Side-chain changes in a minibinder for a Nippostrongylus brasiliensis protein

The target is a DUF148 domain-containing protein from Nippostrongylus brasiliensis.

Target sequence: MNKALLTAVLALTATAHFHGKDHEHGPHGHHHHHHGPPPPPYLKNVTDDARKEFFSIVKSKNITIAEIRKAVLEWGEKYGIKDQVEQFEEDRKKFIEEFKKNVTELIEQLPTAFEKFSAIKEDLSLTHPEQEDKLEELQAGRPEVYHVLKAAFHQFGPPGHGHHHGGKFKGGRKPHHPPSSSEEADEKDEE

Starting minibinder sequence: QNLLRRIIRIVFRLFMERLRENARESGYSPEEAEDLYWLYQPEFDEILEEFDDFFRRRRRRRR

In silico complex, binder last:
């Protein structure tokens, strides 16, 4: 499950990584590398005080996003790395454009994936182990697509929340997640 | 329609988890890895807006 999730992100986020690491034979047969987005490389090359200042700027809540971007460029100039900051901003924009393209392609593939998944679920000629095997094969062929599809089923399927253990029987009837979901203090902002 | 926004948010959450893992492997502290979220959050807000606009226009063009 977590591997399928990671694979889906890597497949959806095209990354242009340098070929600096000698991998064993892996699933890197395509043009894309499976490393996902890198952190800014220039933060490793500055003092701890400069790093703290950087994060203080990007976390600012009292200025606009445009002002934050300007302040990051000024920070880069102050510490003599403005070109590196500008290069990363360009690389980030290119990465985001490829990400948008991959998300669009994913969204277009979901109806067909749903139909294939449903056909296996509705095949009454299968035993339960046979159905599980076919679903696993289907998902392995397009892990990124089926991971998103399953997350949507989880979102729109029978609710697993809203009940503590206060139901009349505690047997995982509402098995959304193992957590008891008895502490949802994050709901305060909606009011 | 909220389904597409939810799908994009799922993918963004996965993207952020990978970013944090890459940062940890590069020697960033856990707090710094969490704070890297702010470099990408405005981009994802723009993506959500673009997808909302795209689907809004397709509804109008449909007849």
């Amino acid at each position: 499950m977590n591997k399928a999730l990671l694979t889906a992100v890597l497949a959806l986020t095209a990354t242009a990584h340098f070929h600096g690491k000698d991998h064993e034979h892996g699933p890197h047969g395509h043009h894309h590398h499976h490393h996902g987005p890198p952190p800014p490389p220039y933060l490793k090359n500055v003092t701890d005080d400069a790093r703290k200042e950087f994060f203080s700027i990007v976390k600012s809540k009292n200025i606009t996003i445009a002002e934050i971007r300007k302040a990051v460029l000024e920070w880069g100039e102050k510490y003599g790395i403005k070109d590196q900051v500008e290069q990363f901003e360009e690389d980030r924009k290119k990465f985001i454009e490829e990400f948008k393209k991959n998300v669009t392609e994913l969204i277009e593939q979901l109806p067909t994936a749903f139909e294939k998944f449903s056909a296996i679920k509705e095949d009454l000629s299968l035993t339960h182990p046979e159905q599980e095997d076919k679903l696993e094969e289907l998902q392995a062929g397009r892990p990124e697509v089926y991971h998103v599809l399953k997350a949507a089923f989880h979102q729109f399927g029978p609710p697993g929340h809203g009940h503590h253990h206060g139901g009349k029987f505690k047997g995982g009837r509402k098995p959304h997640h193992p957590p008891s979901s008895s502490e949802e203090a994050d709901e305060k902002d909606e009011e | 329609q909220n389904l597409l926004r939810r799908i994009i948010r799922i993918v963004f959450r996965l993207f952020m988890e990978r970013l944090r893992e890459n940062a940890r492997e590069s020697g960033y502290s856990p707090e710094e890895a969490e704070d890297l979220y702010w470099l990408y959050q405005p981009e994802f807000d723009e993506i959500l807006e673009e997808f909302d606009d795209f689907f809004r226009r397709r509804r109008r063009r449909r007849r």

Nothing here has been tested at the bench, and all structures and changes in binding are computed predictions.

The first variant, E31S, leaves predicted binding essentially unchanged. Glu31, in the binder's second helix, only grazes target Lys59, and serine makes no lasting contact, so little seems to be at stake. The starting design remains the reference against which variants are compared.

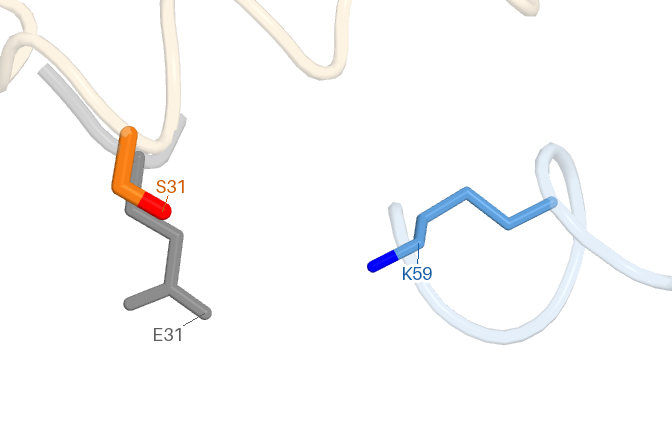
E31S beside target Lys59, with the old side chain in gray, the new one in orange and the target in blue. In every panel, a dashed line is a polar contact in that particular model; the description keeps to bonds found in a majority of the models.

E43D, in the same helix, is predicted to improve binding and becomes the reference. Glutamate forms a salt bridge with target Arg92 and rests against Ile96. Aspartate keeps both interactions and also pairs with target Arg69, suggesting that the shorter side chain places its charge better between the arginines.

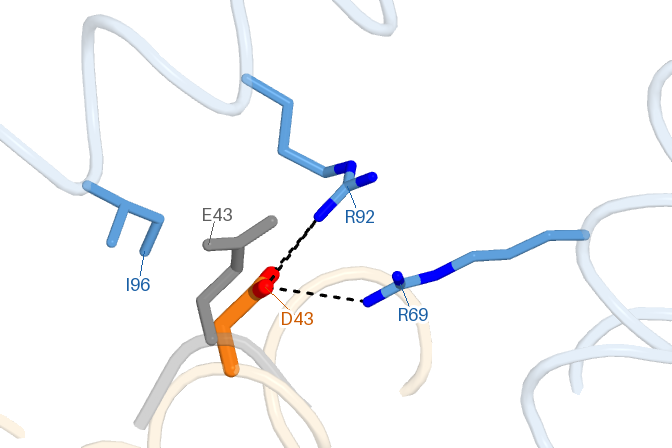
E43D with target Arg69, Arg92 and Ile96.

With S26N, at the end of the first helix, computed binding holds steady. Serine's backbone hydrogen bond to target Lys44 gives way to glancing contacts with Pro39 and Lys44 as the binder shifts position. The mutation is not kept.

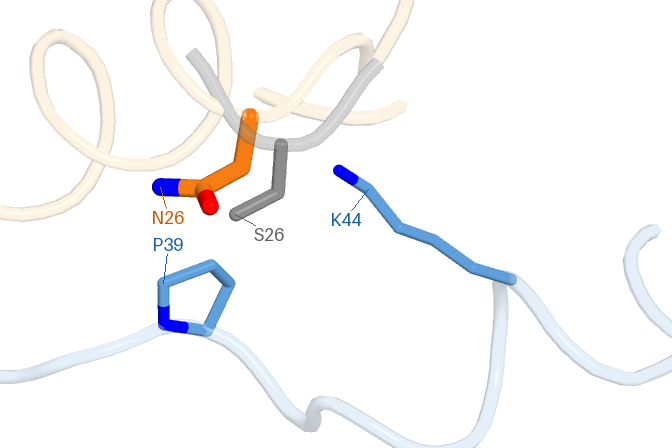
S26N with target Pro39 and Lys44.

The Y40R variant is predicted to bind much more weakly. Tyr40, in the second helix, lies against target Arg92 and Ile96, whereas arginine contacts Pro37 in an altered pose. Losing the ring's packing and bringing a positive charge near Arg92 may both contribute.

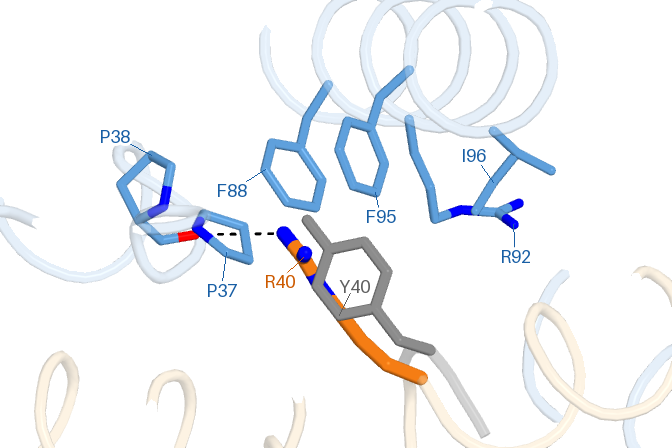
Y40R with target Pro37, Arg92, Ile96 and nearby residues.

V11I, in the first helix, is expected to enhance affinity. Valine touches target Phe99 and Val103, and isoleucine extends the contact to Val148. The added carbon probably fills this hydrophobic site more completely. This variant becomes the reference.

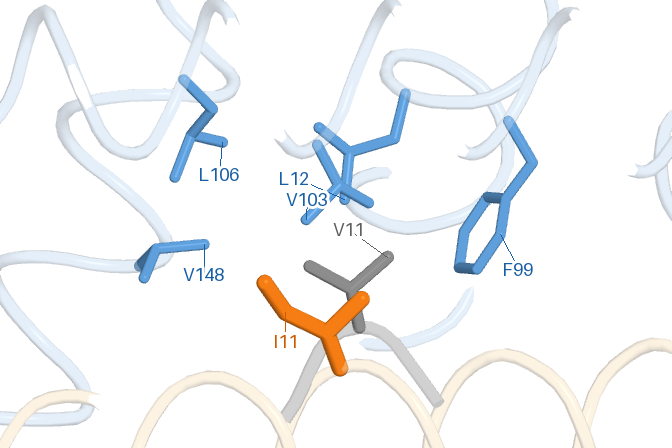
V11I with target Phe99, Val103, Leu106 and Val148.

When R9N and F15E are made together in the first helix, computed binding goes up. Neither residue at position 9 has a stable target contact. Phe15 packs against target Pro37, Phe95, Ile96 and Phe99, of which glutamate retains only Phe99. The binder also resettles, bringing its Ile11 against target Leu106 and its Leu39 against target Phe54. That rearrangement may outweigh the lost packing, but neither mutation can be credited alone. Both enter the reference.

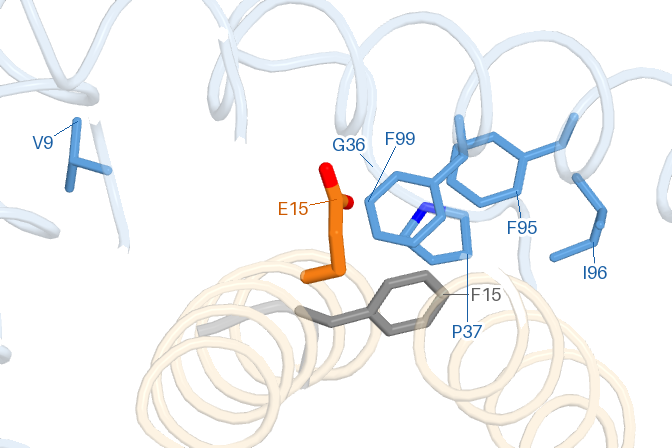
F15E with target Pro37, Phe95, Ile96 and Phe99.

R6Q has no clear effect on predicted affinity and is set aside. Near the binder's N-terminus, arginine's hydrogen bond to target Gln155 is exchanged for glutamine packing against Phe156, apparently an even trade.

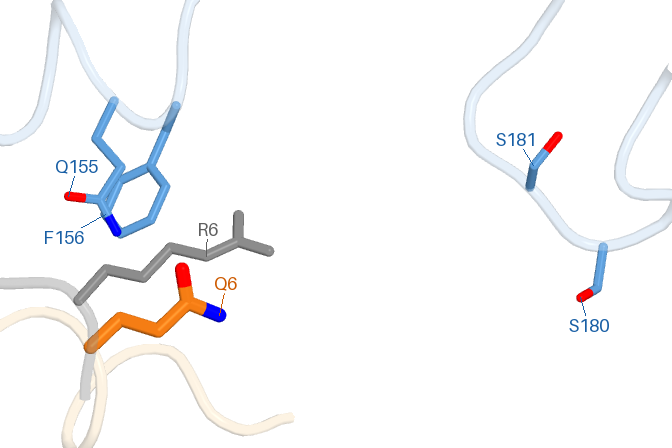
R6Q with target Gln155 and Phe156.

E15L is predicted to impair binding. Leucine adds target Thr13, Pro37 and Phe95 to the Phe99 contact made by glutamate, but the pose moves, and binder Ile7, Ile10 and Ile11 lose target Leu110, Ala151 and Val103, respectively. Hydrophobic packing at position 15 may thus come at the expense of the rest of the helix. Glu15 stays.

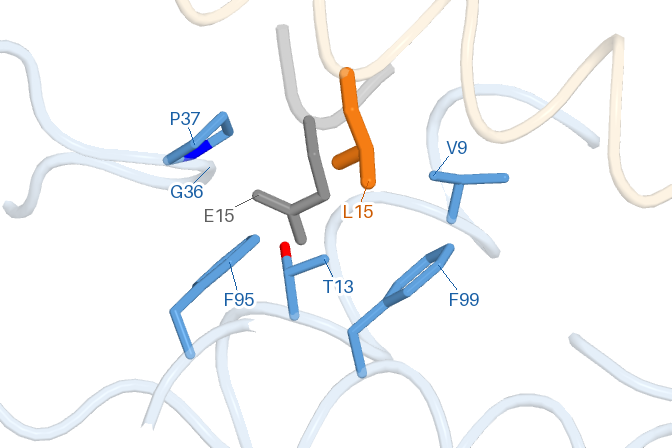
E15L with target Thr13, Pro37, Phe95 and Phe99.

Computed binding goes down sharply with L36K. Leu36, in the second helix, sits against target Pro39, Pro40 and Phe55. Lysine keeps the prolines but loses Phe55, and the binder shifts. A charged group is probably costly among these nonpolar rings.

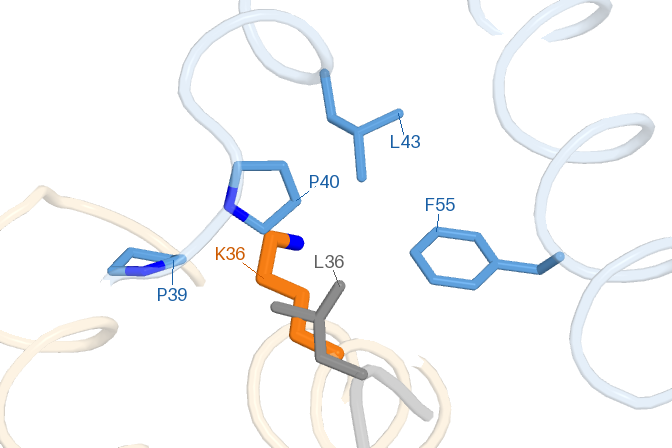
L36K with target Pro39, Pro40, Leu43 and Phe55.

The R13K variant is level with the reference by the score and is not adopted. Neither side chain at this first-helix position engages the target consistently, and the positive charge is preserved.

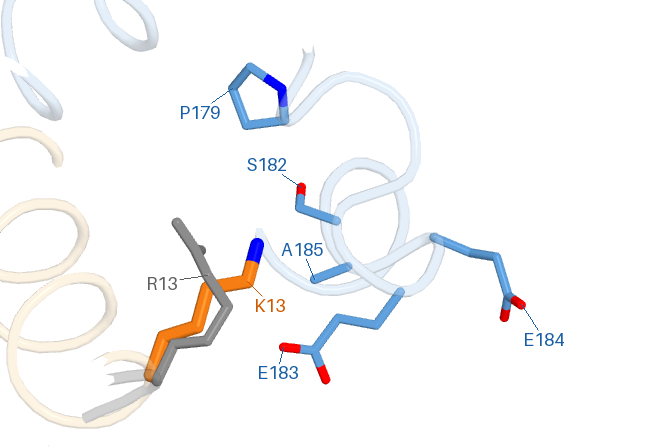
R13K with target Pro179, Ser182, Glu183, Glu184 and Ala185.

Combining L36A and E50Q in the second helix makes little difference to predicted binding. Alanine gives up the target prolines and only brushes Phe55, while glutamine replaces a salt bridge to target Lys100 with a faint contact. Unless the mutations offset each other, neither interaction is essential, which points to lysine's charge, more than lost packing, as the problem in L36K. The reference is unchanged.

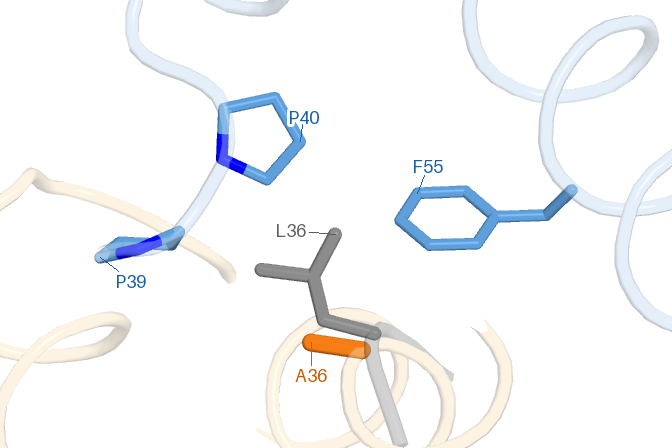
L36A with target Pro39, Pro40 and Phe55.

F12D is expected to reduce affinity greatly. Phe12, in the first helix, packs against target Phe99, but aspartate finds no steady partner. The pose changes, and binder Ile7 and Ile11 come away from target Leu110 and Leu106. The aromatic contact probably helps seat the helix in a way that a short, charged side chain cannot.

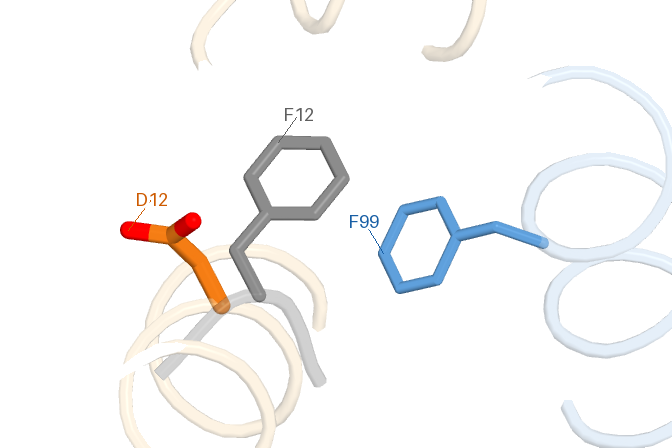
F12D with target Phe99.

Y28M, in the loop between the binder's helices, is predicted to bind about as tightly as the reference. Tyrosine touches target Pro39, Pro40 and Leu43 and hydrogen-bonds to the Pro40 backbone. Methionine keeps only Pro39 and Leu43, suggesting that the hydrogen bond is dispensable. Tyr28 is retained.

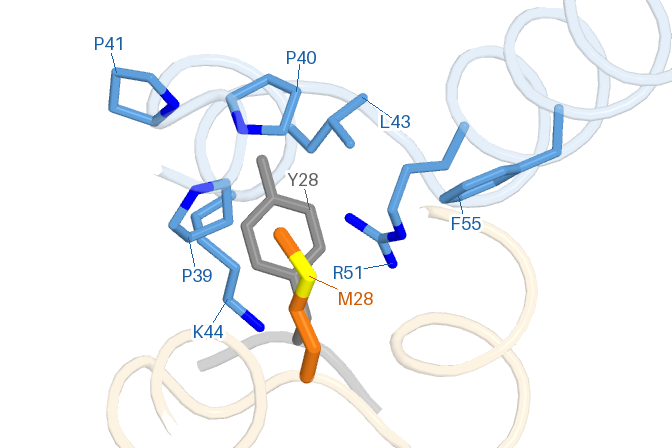
Y28M with target Pro39, Pro40, Leu43 and nearby residues.

Computed binding is also much the same after W38R, which is not carried forward. Tryptophan in the second helix covers target Val58 and Lys59, while arginine contacts only Lys59. The large ring appears to add little here.

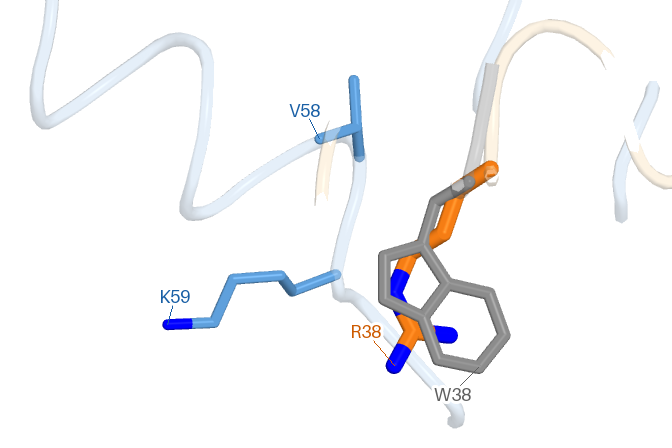
W38R with target Val58 and Lys59.

Y28F neither raises nor lowers predicted affinity appreciably. Without the hydroxyl, the hydrogen bond to target Pro40 disappears, and the ring lies against Pro39, Leu43, Lys44 and Arg51. As with methionine, nonpolar packing seems sufficient. The reference keeps tyrosine.

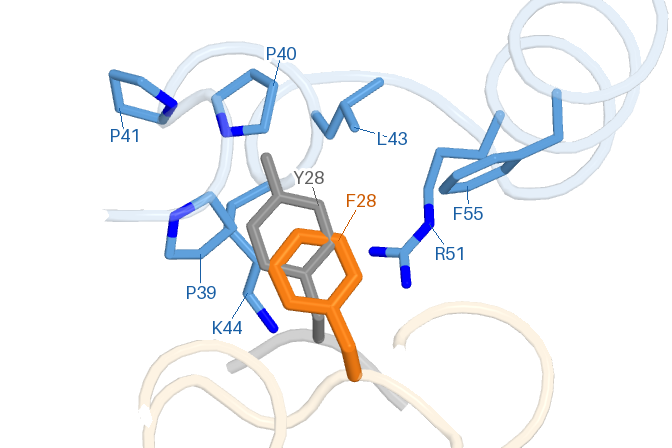
Y28F with target Pro39, Pro40, Leu43, Lys44 and Arg51.

The pairing of E15Y with R58L is far inferior by the score. Tyrosine contacts target Gly36, Pro37 and Phe95 as well as Phe99, but the binder shifts and its Ile11 loses target Leu106. In the binder's arginine-rich end, Arg58 only skims target Ala14 and Thr15, and leucine has no stable contact. The result resembles that of E15L, though either mutation could be responsible.

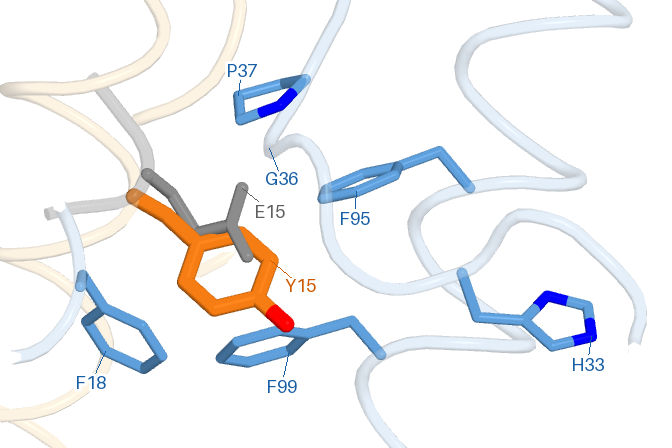
E15Y with target Gly36, Pro37, Phe95 and Phe99.

Y28W together with R58T is predicted to impair binding severely. Tryptophan loses the hydrogen bond to target Pro40 and spreads over Pro39, Leu43, Lys44, Arg51 and Phe55, while binder Leu39 loses target Phe54. Threonine drops the light contacts of Arg58. The larger ring may crowd the site, but this variant and the previous one both remove Arg58, which could matter more than its contacts suggest.

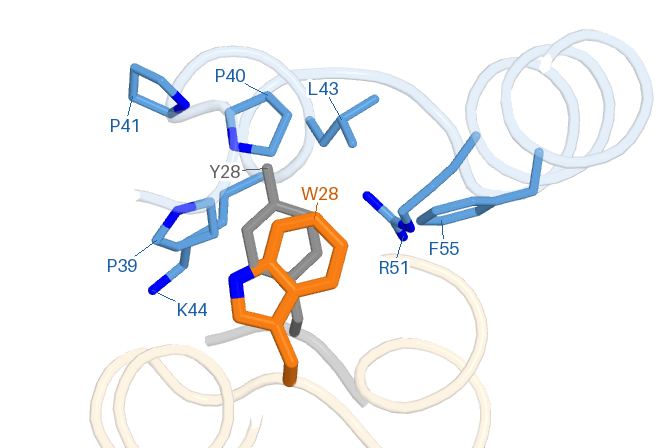
Y28W with target Pro39, Pro40, Leu43, Lys44, Arg51 and Phe55.

The Y37K variant is predicted to bind more tightly and becomes the reference. Neither tyrosine nor lysine at this second-helix position makes steady contact with the target. The neighboring binder residue Tyr40 trades target Ile96 for Phe88, but that exchange also occurs with W38R, so the contacts do not explain the gain.

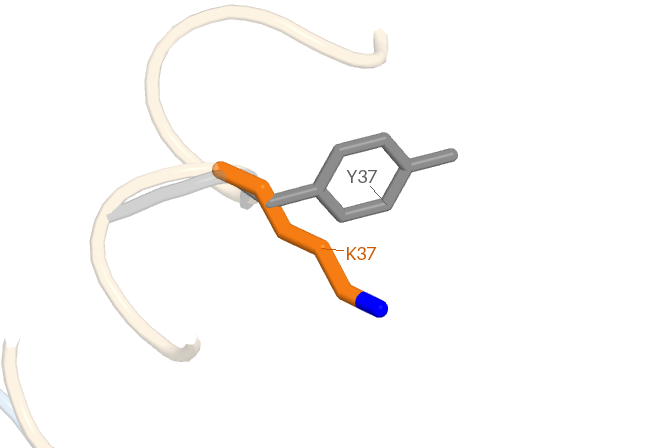
Y37K, with no target residue close enough to be drawn.

The best design carries R9N, V11I, F15E, Y37K and E43D. It is far superior to the starting design by the score, and its interface is predicted with confidence.

Final sequence: QNLLRRIINIIFRLEMERLRENARESGYSPEEAEDLKWLYQPDFDEILEEFDDFFRRRRRRRR

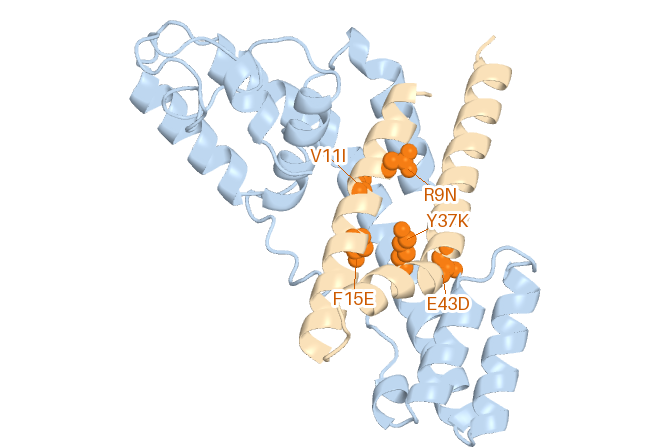
The final complex, with the target in pale blue, the binder in pale orange and side chains that differ from the start as orange spheres.

The predictions favor a binder that combines hydrophobic packing with a well-placed negative charge. In the first helix, isoleucine at position 11 fits among target Phe99, Val103, Leu106 and Val148, supported by phenylalanine at position 12. In the second, tyrosine at position 40 lies against target Pro37, Phe88 and Arg92, and aspartate at position 43 pairs with target Arg69 and Arg92. Beside the target's proline-rich loop, binder position 36 suits a nonpolar residue, and position 28 accepts tyrosine, phenylalanine or methionine. Glutamate is preferred to leucine at position 15, and lysine to tyrosine at position 37, while positions 6, 13, 26, 31 and 38 tolerate the substitutions tried.

The same predictions argue against aspartate at binder position 12, lysine at 36 and arginine at 40. Tyrosine at 15, tryptophan at 28 and replacement of Arg58 also call for caution, although their individual effects are unresolved. Added contacts appear most useful when they leave the first helix seated on the target's hydrophobic surface.